# Editing an antibody Fv against GreA

An arginine projects from a helix of the transcription elongation factor GreA, from *Corynebacterium*, offering a binder both a positive charge and a long hydrocarbon stem. It belongs to a mostly helical site, approached here by an antibody Fv. All structures are computed, and the effect of each edit is inferred from a prediction model's assessment of the interface, not measured.

Target sequence: MADNQTTWLTQESFDRLNDELNALKANRPALAAEINERREEGDLKENGGYHAAREQQGQEEARIAYLEELLDSATIGEAPQESGVALVGSVVHIYYDGDEDDKETFLIGTRGLESSNPDLETYSTDAPLGAALVGAKEGETREYKSPTGDTISVTLVKAEPYDPDRDVPRAEQ

Starting Fv: VH: QVQLVQSGAEVRKPGASVKVSCKASGDTFSNYLYSWVRQAPGQGLEWMGGIDPLLEMLNYAQAFQGRVTITANESTSTAYMELSSLRSEDTAIYYCARATELYSPFEYWGAGTLVTVSS VL: DIQMTQSPSTLSASIGDRVTITCRASEGIKDQLAWYQQKPGKAPKLLIYKASTLQSGAPSRFSGSGSGTDFTLTISSLQPDDFATYYCQQYKDLPTTFGGGTKLEIK

Folding the sequences together gives this model.
């Protein structure tokens, strides 16, 4: 598989989607029983209840498959509750060494977390850049050491919450 | 009486594909679900995937995702399984099996189709 | 995926014996459990579904019990026709999964 994207979710979004998955799974026996009961009524070509139940099962199973794949591939991070402060789960806009033309935008994550957007890089709080920015307010300048040992300054221009729900594909209906 | 009649044994080389058929009779084809289950020599049973012919709904086991294609032809009451990029470990008996709905046991089985993959 | 663990993998017994085969699910499957008998060169044959319901045409000496994670197939008095391999299957979740099998052999 060439697609290495991992969907980033807040814990809250993950829990909400997982609750939906569990509710759908819990309904499986009831829907299966309805299908079998309707099948025993005979004349399946004209049994609208049977066909409706079969179609509902198909829709619910498609949603289950989608949620299972999504949640299995998801990376969990905390969403910040406010903008203006760089936190894990913030999308930050920075510039380097006082040069406003030397810009970068990225998601602050933890080890193994990536955004679902391939154009948005994720930097871990384990990396010097990510570690330097955590807790910074807009307008602050922080310093860290490059791999070569040089001191680099970085100025936080903007910090805003990442919204992973915008990047999660909607279920087909 | 319900019957599931499978196509005959196949021999293939690694890297090739094979398509196995399963013709159902005795009931209305689209009222049931058809699954494929394989069994390597001396091994247990492994579900590969299945199809609901009415809804054209497909489910595949993750181990076979991307290599297996399951189809059905209602006019001939026949389900098909095609396995691509064959390897020697794909040598197995391939069974078709019928269920009344997605979460039910397999009451009816075909006799199996031996697929041998060898150099 | 729900793993099904059967035990024993091989069982030697004599005609007339009572035998018990067990199957354990890695998570709860309620009663969504089937048992199959398979003889060499033949397709599996459904014996028990819903953990304890005997399939039409299956001999009454076969019985099933259990719910949740632990299930048992019992043959009350072995007959010559019963020497075969037995599989459990959970059908609560996809992928539907089978136990590894229990080969029942003549002692």
């Amino acid at each position: 598989m060439a697609d290495n994207q991992t969907t980033w979710l807040t814990q809250e979004s993950f829990d909400r989607l997982n609750d939906e998955l569990n509710a759908l799974k819990a309904n499986r026996p009831a829907l299966a029983a309805e299908i079998n009961e309707r099948r025993e009524e005979g004349d399946l070509k004209e049994n609208g209840g049977y066909h409706a139940a079969r179609e509902q099962q198909g829709q619910e199973e498609a949603r289950i498959a989608y949620l299972e794949e999504l949640l299995d591939s998801a990376t969990i991070g905390e969403a910040p509750q406010e903008s203006g402060v760089a936190l894990v789960g913030s999308v930050v806009h920075i510039y380097y060494d006082g040069d406003e033309d030397d810009k970068e935008t990225f998601l602050i994550g933890t080890r193994g977390l990536e955004s679902s957007n391939p154009d948005l890089e994720t930097y871990s709080t384990d990396a010097p850049l990510g570690a330097a920015l955590v807790g910074a307010k807009e307008g602050e300048t922080r310093e860290y050491k490059s791999p070569t040992g040089d001191t680099i300054s970085v100025t936080l221009v903007k910090a805003e919450p990442y919204d992973p729900d915008r990047d999660v594909p909607r279920a087909e209906q | 009486q319900v019957q599931l009649v499978q196509s005959g044994a196949e021999v293939r080389k690694p890297g090739a594909s094979v398509k196995v058929s399963c013709k159902a009779s005795g009931d209305t084809f689209s009222n049931y679900l058809y699954s494929w289950v394989r069994q390597a020599p001396g091994q247990g049973l492994e579900w590969m995937g299945g199809i609901d012919p009415l809804l054209e709904m497909l489910n595949y086991a993750q181990a076979f995702q991307g290599r297996v294609t399951i189809t059905a032809n209602e006019s001939t009451s026949t389900a098909y399984m095609e396995l691509s990029s064959l390897r020697s470990e794909d040598t197995a008996i391939y069974y078709c099996a019928r269920a009344t709905e997605l979460y039910s046991p397999f009451e009816y089985w075909g006799a199996g189709t031996l697929v041998t993959v060898s150099s | 995926d729900i793993q099904m663990t059967q035990s024993p993998s091989t069982l030697s017994a004599s005609i007339g014996d009572r035998v018990t085969i067990t199957c354990r699910a890695s998570e709860g499957i309620k009663d969504q459990l089937a048992w199959y008998q398979q003889k060499p060169g033949k397709a599996p044959k459904l014996l028990i579904y819903k953990a304890s319901t005997l399939q039409s045409g299956a001999p009454s000496r076969f019985s099933g019990s259990g719910s949740g994670t632990d299930f048992t197939l019992t043959i009350s008095s072995l007959q010559p026709d019963d020497f075969a391999t037995y599989y459990c299957q959970q059908y609560k979740d996809l992928p539907t999964t089978f136990g590894g099998g229990t080969k029942l052999e003549i002692k």

Numbering runs sequentially along each chain. H: and L: mark the antibody's heavy and light chains, and residues without a prefix belong to GreA.

The arginine is Arg54. In the starting model it forms a salt bridge with H:Asp52, while a second arginine, Arg28, pairs with L:Asp93. The third heavy-chain loop, CDR-H3, lies against the helices. Each variant is made from the baseline, the best design so far, and compared with it.

## Variant 1: H:Tyr32Phe, H:Leu54Val and L:Leu94Phe

This combination scores below the baseline. Originally, H:Leu54 in CDR-H2 packs against Arg54, while H:Tyr32 only grazes Arg39 and L:Leu94 only grazes Arg28. The shorter valine may cover Arg54 less well, but the variant cannot be placed reliably on the target, so its new contacts are unknown.

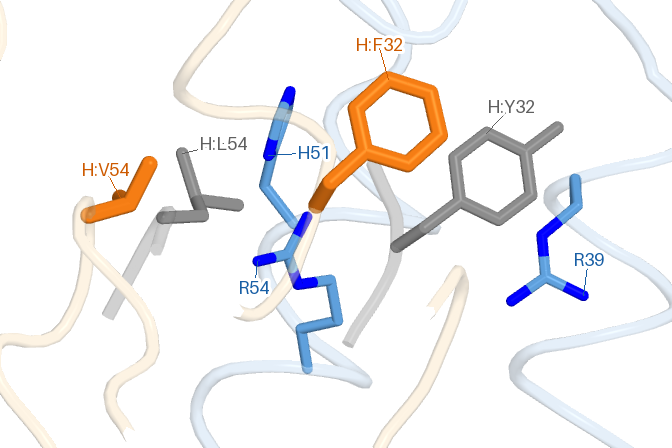
H:Leu54Val and H:Tyr32Phe near Arg39, His51 and Arg54, with old side chains in gray, new ones in orange and target residues in blue. These views use one predicted model apiece and draw its polar contacts as dashes; a bond that most other predictions lack is treated as absent in the text.

## Variant 2: H:Glu101Ser, H:Tyr103Phe and L:Asp93Tyr

These edits bring a predicted loss, with no dependable binding geometry. In the baseline, H:Glu101 rests on Ala32 and Ile35 and hydrogen-bonds to Gln57. H:Tyr103 packs against Arg28 and Glu61 and hydrogen-bonds to both. The variant shortens the first, removes the second's hydroxyl and takes away the CDR-L3 charge facing Arg28, so the cost cannot be assigned to one edit.

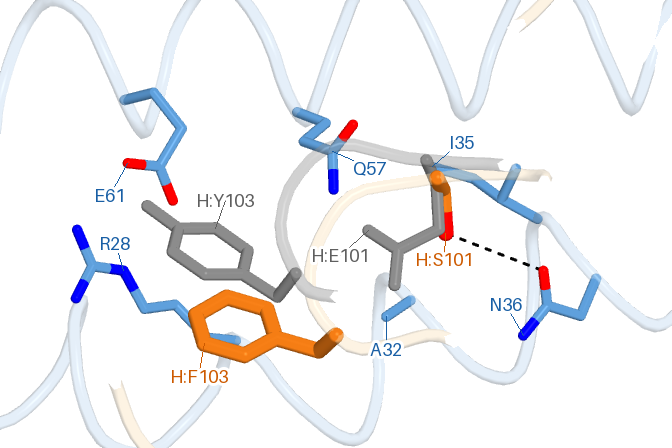
H:Tyr103Phe and H:Glu101Ser with Arg28, Ala32, Ile35, Gln57 and Glu61.

## Variant 3: H:Asp52Tyr and H:Met57Leu

The pair comes out behind in the prediction. Both sit in CDR-H2, where H:Met57 merely brushes Gly58 and Glu61. Tyrosine is bulky and cannot reproduce the salt bridge from H:Asp52 to Arg54. That makes it the likelier cause, although the model settles on no clear arrangement.

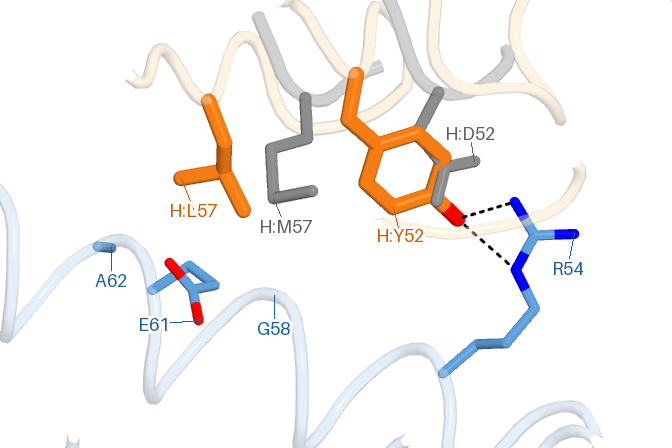
H:Met57Leu and H:Asp52Tyr beside Arg54, Gly58 and Glu61.

## Variant 4: H:Glu101Phe and L:Asp93Lys

Here the prediction is a loss, and the Fv's placement is uncertain. Lysine puts a positive charge where aspartate paired with Arg28, which could turn attraction into repulsion. Phenylalanine gives up the hydrogen bond to Gln57 and may be too large for the surface at Ala32 and Ile35.

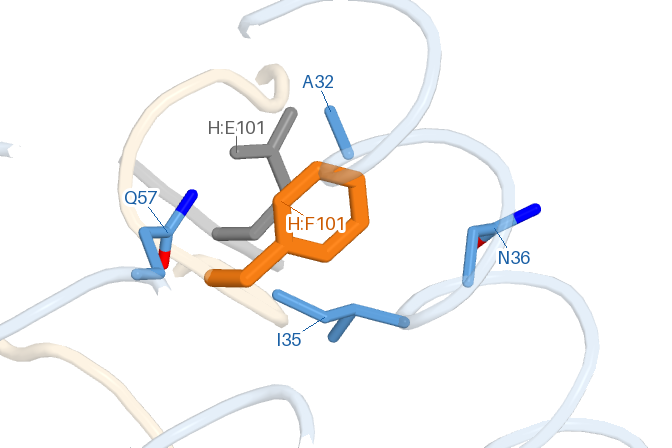
H:Glu101Phe near Ala32, Ile35, Asn36 and Gln57.

## Variant 5: H:Tyr32Val, H:Glu101Ser and H:Tyr103Arg

The variant falls below the baseline. No trustworthy complex emerges, but the chemistry suggests possible causes. Arginine replaces an aromatic ring with a positive charge beside Arg28, serine offers little to Ala32 and Ile35, and valine removes the ring near Arg39.

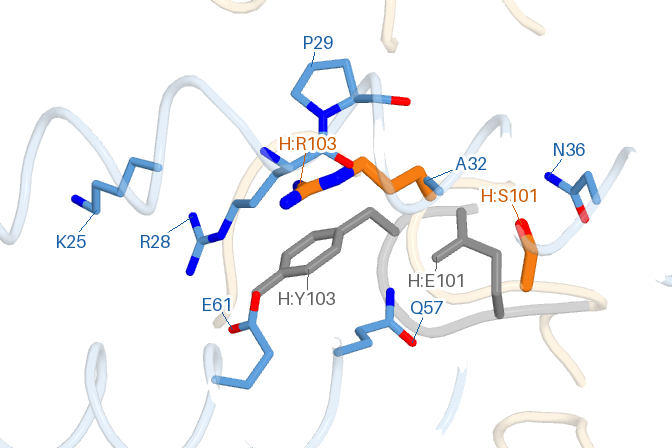
H:Tyr103Arg and H:Glu101Ser, laid onto the earlier design's pose, near Arg28, Ala32, Gln57 and Glu61.

## Variant 6: H:Ser30Arg, H:Asp52Phe and L:Asp93Leu

Together these give a predicted loss. The aspartates that paired with Arg54 and Arg28 both become hydrophobic, and arginine adds positive charge where H:Ser30 made a backbone hydrogen bond with Arg54. Poorer charge matching is a reasonable inference, though there is no reliable structure to check.

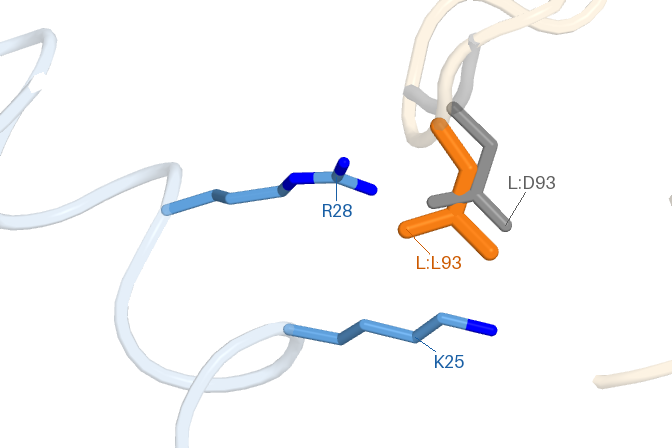
L:Asp93Leu beside Lys25 and Arg28.

## Variant 7: H:Ser30Asp, H:Leu33Tyr and H:Tyr103Arg

This set also comes out behind, with its docking unresolved. Aspartate in CDR-H1 might seem suited to Arg54, but it arrives with a larger side chain at H:33, which previously just skimmed that arginine. H:Tyr103Arg again gives up the ring against Arg28 and Glu61, making it a suspect shared with variant 5.

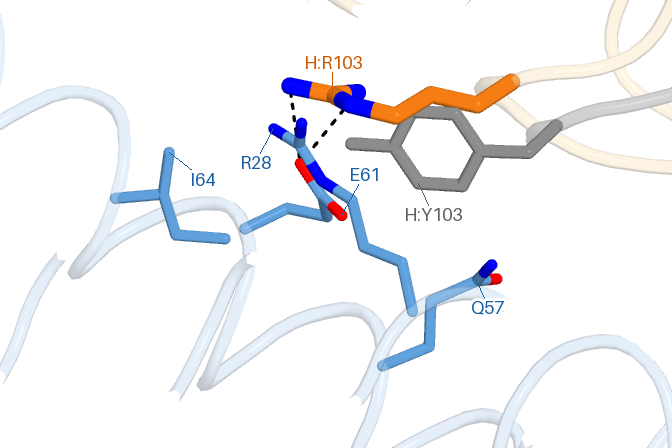
H:Tyr103Arg among Arg28, Gln57, Glu61 and Ile64.

## Variant 8: H:Pro53Leu and H:Pro105Tyr

The variant scores about level with the baseline and is not kept. Neither proline touches the target consistently, nor does the new leucine, but H:Tyr105 hydrogen-bonds to Arg39. Elsewhere, H:Tyr32 gains packing on Leu44 and H:Thr100 gains backbone hydrogen bonds with Tyr50 and Arg54. Meanwhile H:Ser30 loses its bond with Arg54 and H:Asn31 leaves Leu44, so the gains and losses may cancel.

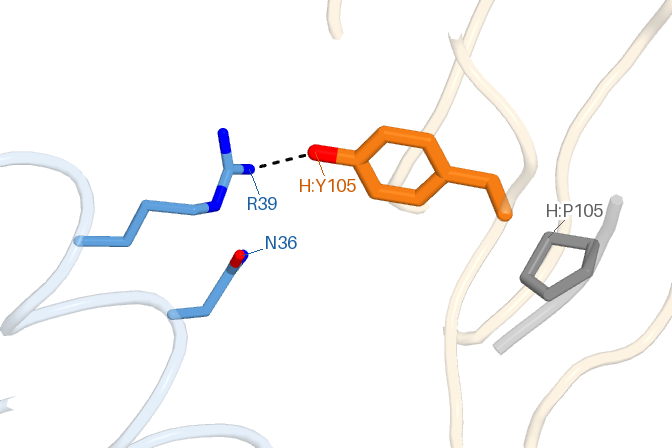
H:Pro105Tyr near Asn36 and Arg39.

## Variant 9: H:Asp52Gln and H:Leu102Val

A predicted loss follows, with no credible placement. Glutamine remains polar but lacks the charge for a salt bridge with Arg54, and valine shortens the side chain lying on Gln57 and Glu61. Every replacement of H:Asp52 so far has accompanied a loss, though always alongside other edits.

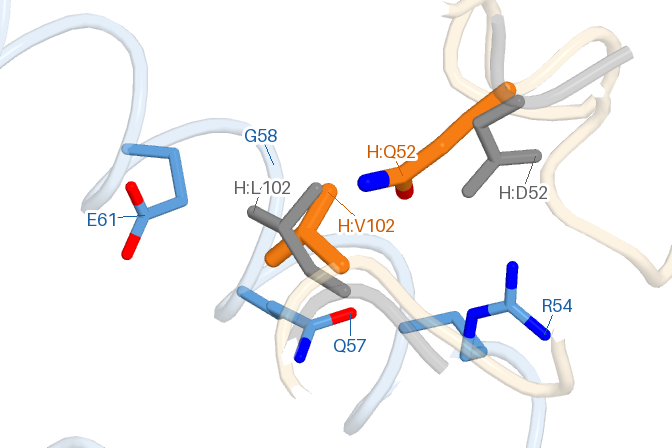
H:Leu102Val and H:Asp52Gln with Arg54, Gln57, Gly58 and Glu61.

## Variant 10: H:Glu101Thr, H:Tyr103Phe and L:Asp93Pro

These edits score below the baseline and leave the complex undefined. As in variant 2, H:101 becomes small and polar, H:103 loses its hydroxyl, and Arg28 loses its acidic partner. Proline may also distort CDR-L3. The starting design remains the baseline.

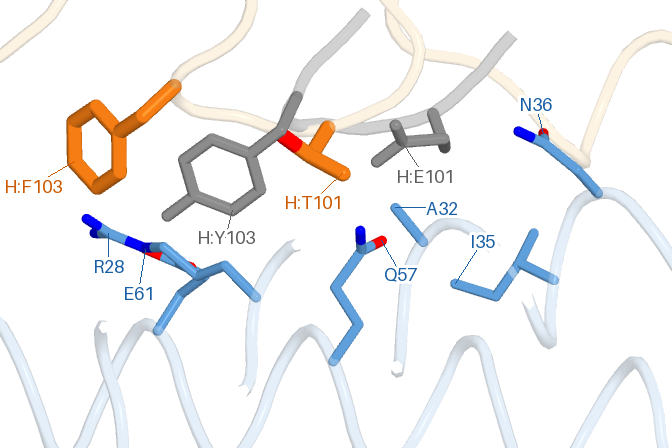
H:Glu101Thr and H:Tyr103Phe near Arg28, Ala32, Ile35, Gln57 and Glu61.

## Variant 11: H:Thr100Asp and H:Glu101Val

This CDR-H3 pair comes out ahead in the prediction and becomes the baseline. H:Thr100 hydrogen-bonded to Asn36 and packed on Arg39, whereas aspartate makes a backbone hydrogen bond with Arg39. Valine keeps the packing on Ala32 and Ile35 but drops the bond to Gln57.

A compact hydrophobic side chain plausibly suits that nonpolar patch better than a charged one. Aspartate may benefit from the positive charge of Arg39, although no salt bridge appears. The two contributions cannot be separated.

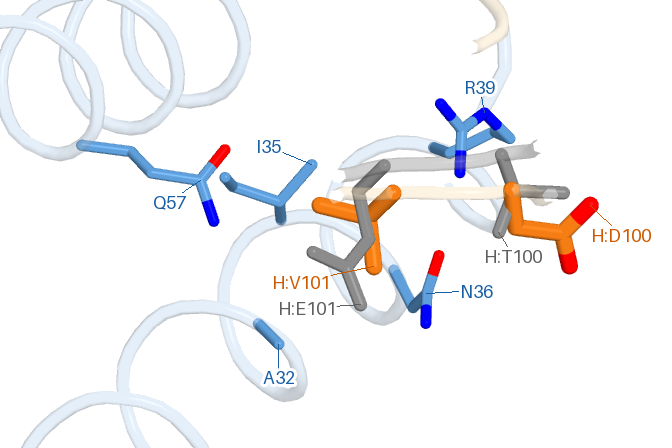
H:Glu101Val and H:Thr100Asp against Ala32, Ile35, Asn36, Arg39 and Gln57.

## Variant 12: H:Leu33Ile and H:Tyr103Phe

The result is a large predicted gain, and both edits are carried forward. Phenylalanine still packs on Arg28 and Glu61, without tyrosine's hydrogen bonds. Neither side chain at H:33 makes a lasting target contact. Elsewhere, H:Leu102 gains a backbone hydrogen bond with Gln57, and L:Lys30 bonds to the backbone of Ala26.

These contacts do not fully explain so large a gain. The ring may settle better without its hydroxyl, or isoleucine may adjust the loops indirectly. H:Tyr103Phe also appears in variants 2 and 10, so their losses may stem from the accompanying edits at H:101 and L:93.

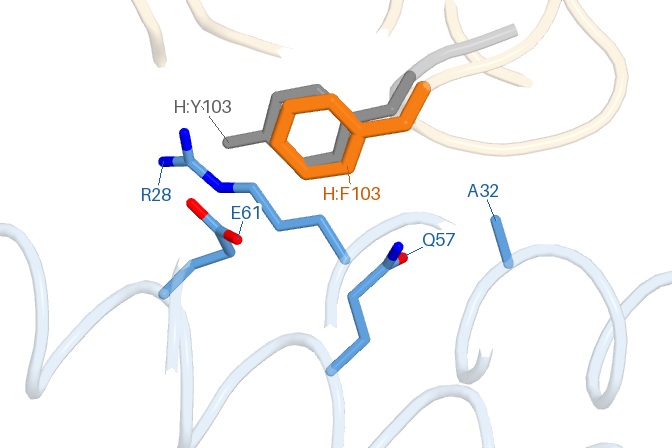
H:Tyr103Phe with Arg28, Ala32, Gln57 and Glu61.

## Variant 13: H:Tyr32Phe and H:Ser104Tyr

The prediction is essentially unchanged, so the baseline stays. Phenylalanine packs on Arg39 as tyrosine did. Where H:Ser104 had no regular contact, tyrosine reaches Ala32 and Asn36. H:Val101 also gains packing on Asn36, and H:Leu102 on Gln57. Either the extra coverage adds little, or losing the H:32 hydroxyl offsets it.

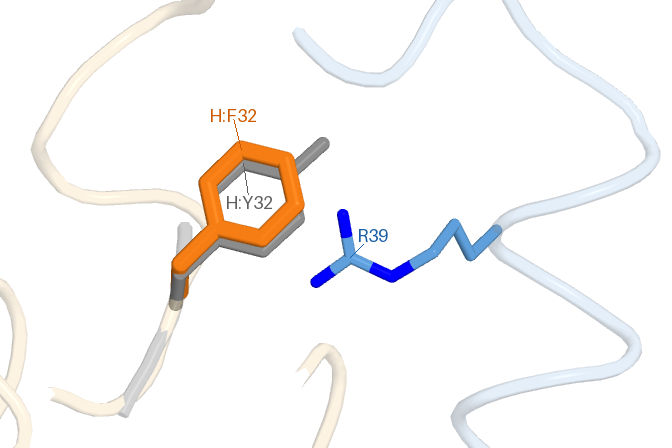
H:Tyr32Phe beside Arg39.

## Variant 14: H:Asn31Asp, H:Ser104Tyr and L:Lys30Ile

This variant scores above the baseline and replaces it. In CDR-H1, aspartate keeps asparagine's backbone hydrogen bonds with Arg39 and Tyr50, while adding packing on Leu44 and a salt bridge with Arg54. H:Tyr104 again covers Ala32 and Asn36, with the same added packing by H:Val101 and H:Leu102. In CDR-L1, isoleucine gives up the bond to Ala26 and only brushes Pro29.

Since variant 13 has the same H:Tyr104 packing without a gain, the new salt bridge is an attractive explanation: aspartate adds charge with little change of shape. No variant isolates it, however.

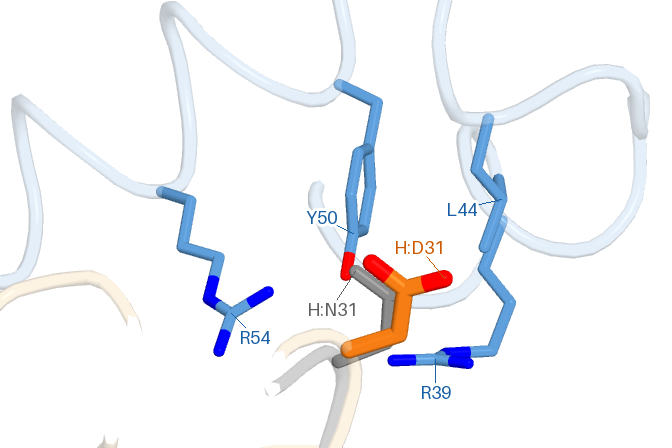
H:Asn31Asp among Arg39, Leu44, Tyr50 and Arg54.

## Variant 15: H:Val101Ile and L:Lys92Arg

The pair brings a predicted loss and is set aside. Isoleucine packs on Ala32, Ile35 and Asn36, just as valine does. L:Lys92 only skimmed Arg28, whereas arginine hydrogen-bonds to the backbone of Lys25 and packs on Pro29, which L:Gln32 now leaves. Crowding at H:101 or displacement of L:Gln32 could be responsible, but the contacts do not decide between them.

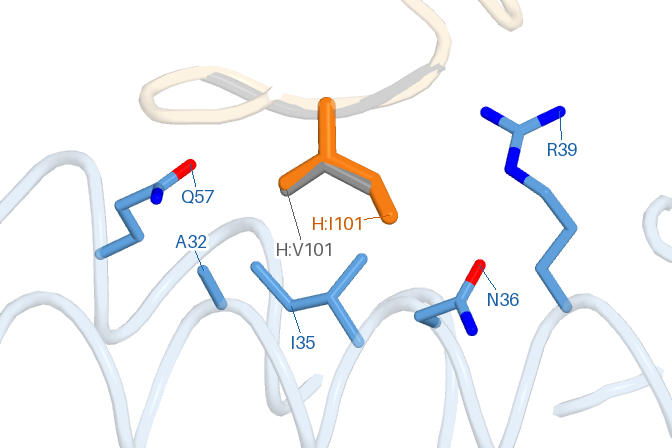
H:Val101Ile against Ala32, Ile35, Asn36, Arg39 and Gln57.

## The resulting design

Variant 14 is the best overall, scoring far above the start with a confidently predicted interface. It carries H:Asn31Asp, H:Leu33Ile, H:Thr100Asp, H:Glu101Val, H:Tyr103Phe, H:Ser104Tyr and L:Lys30Ile.

Final Fv: VH: QVQLVQSGAEVRKPGASVKVSCKASGDTFSDYIYSWVRQAPGQGLEWMGGIDPLLEMLNYAQAFQGRVTITANESTSTAYMELSSLRSEDTAIYYCARADVLFYPFEYWGAGTLVTVSS VL: DIQMTQSPSTLSASIGDRVTITCRASEGIIDQLAWYQQKPGKAPKLLIYKASTLQSGAPSRFSGSGSGTDFTLTISSLQPDDFATYYCQQYKDLPTTFGGGTKLEIK

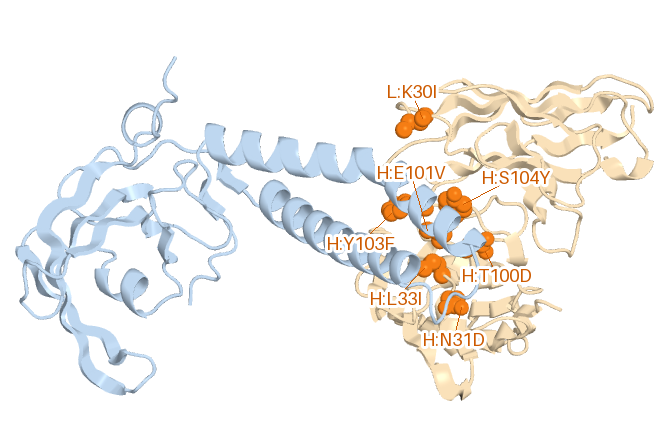
The whole final complex, with GreA in pale blue, the Fv in pale orange and side chains that differ from the start as orange spheres.

## What GreA wants from a binder

The predictions favor acidic side chains facing the site's arginines. H:Asp31 and H:Asp52 pair with Arg54, whose side chain also supports H:Leu54, and L:Asp93 pairs with Arg28. Arg39 is met by H:Tyr32 and by backbone hydrogen bonds with H:Asp31 and H:Asp100.

Along the helices, they favor well-fitted hydrophobic and aromatic side chains: compact valine at H:101 on Ala32, Ile35 and Asn36, leucine at H:102 on Gln57 and Glu61, and phenylalanine at H:103 on Arg28 and Glu61. Tyrosine at H:104 extends this surface, though its own benefit is uncertain.

The predictions argue against removing the charge at H:52 or L:93, placing arginine at H:103, and using serine, threonine or anything larger than valine at H:101. Each warning rests on combined edits and remains an inference. Added contacts alone do not ensure a predicted gain; the favored design matches the arginines' charge and keeps nonpolar side chains snug against the helices.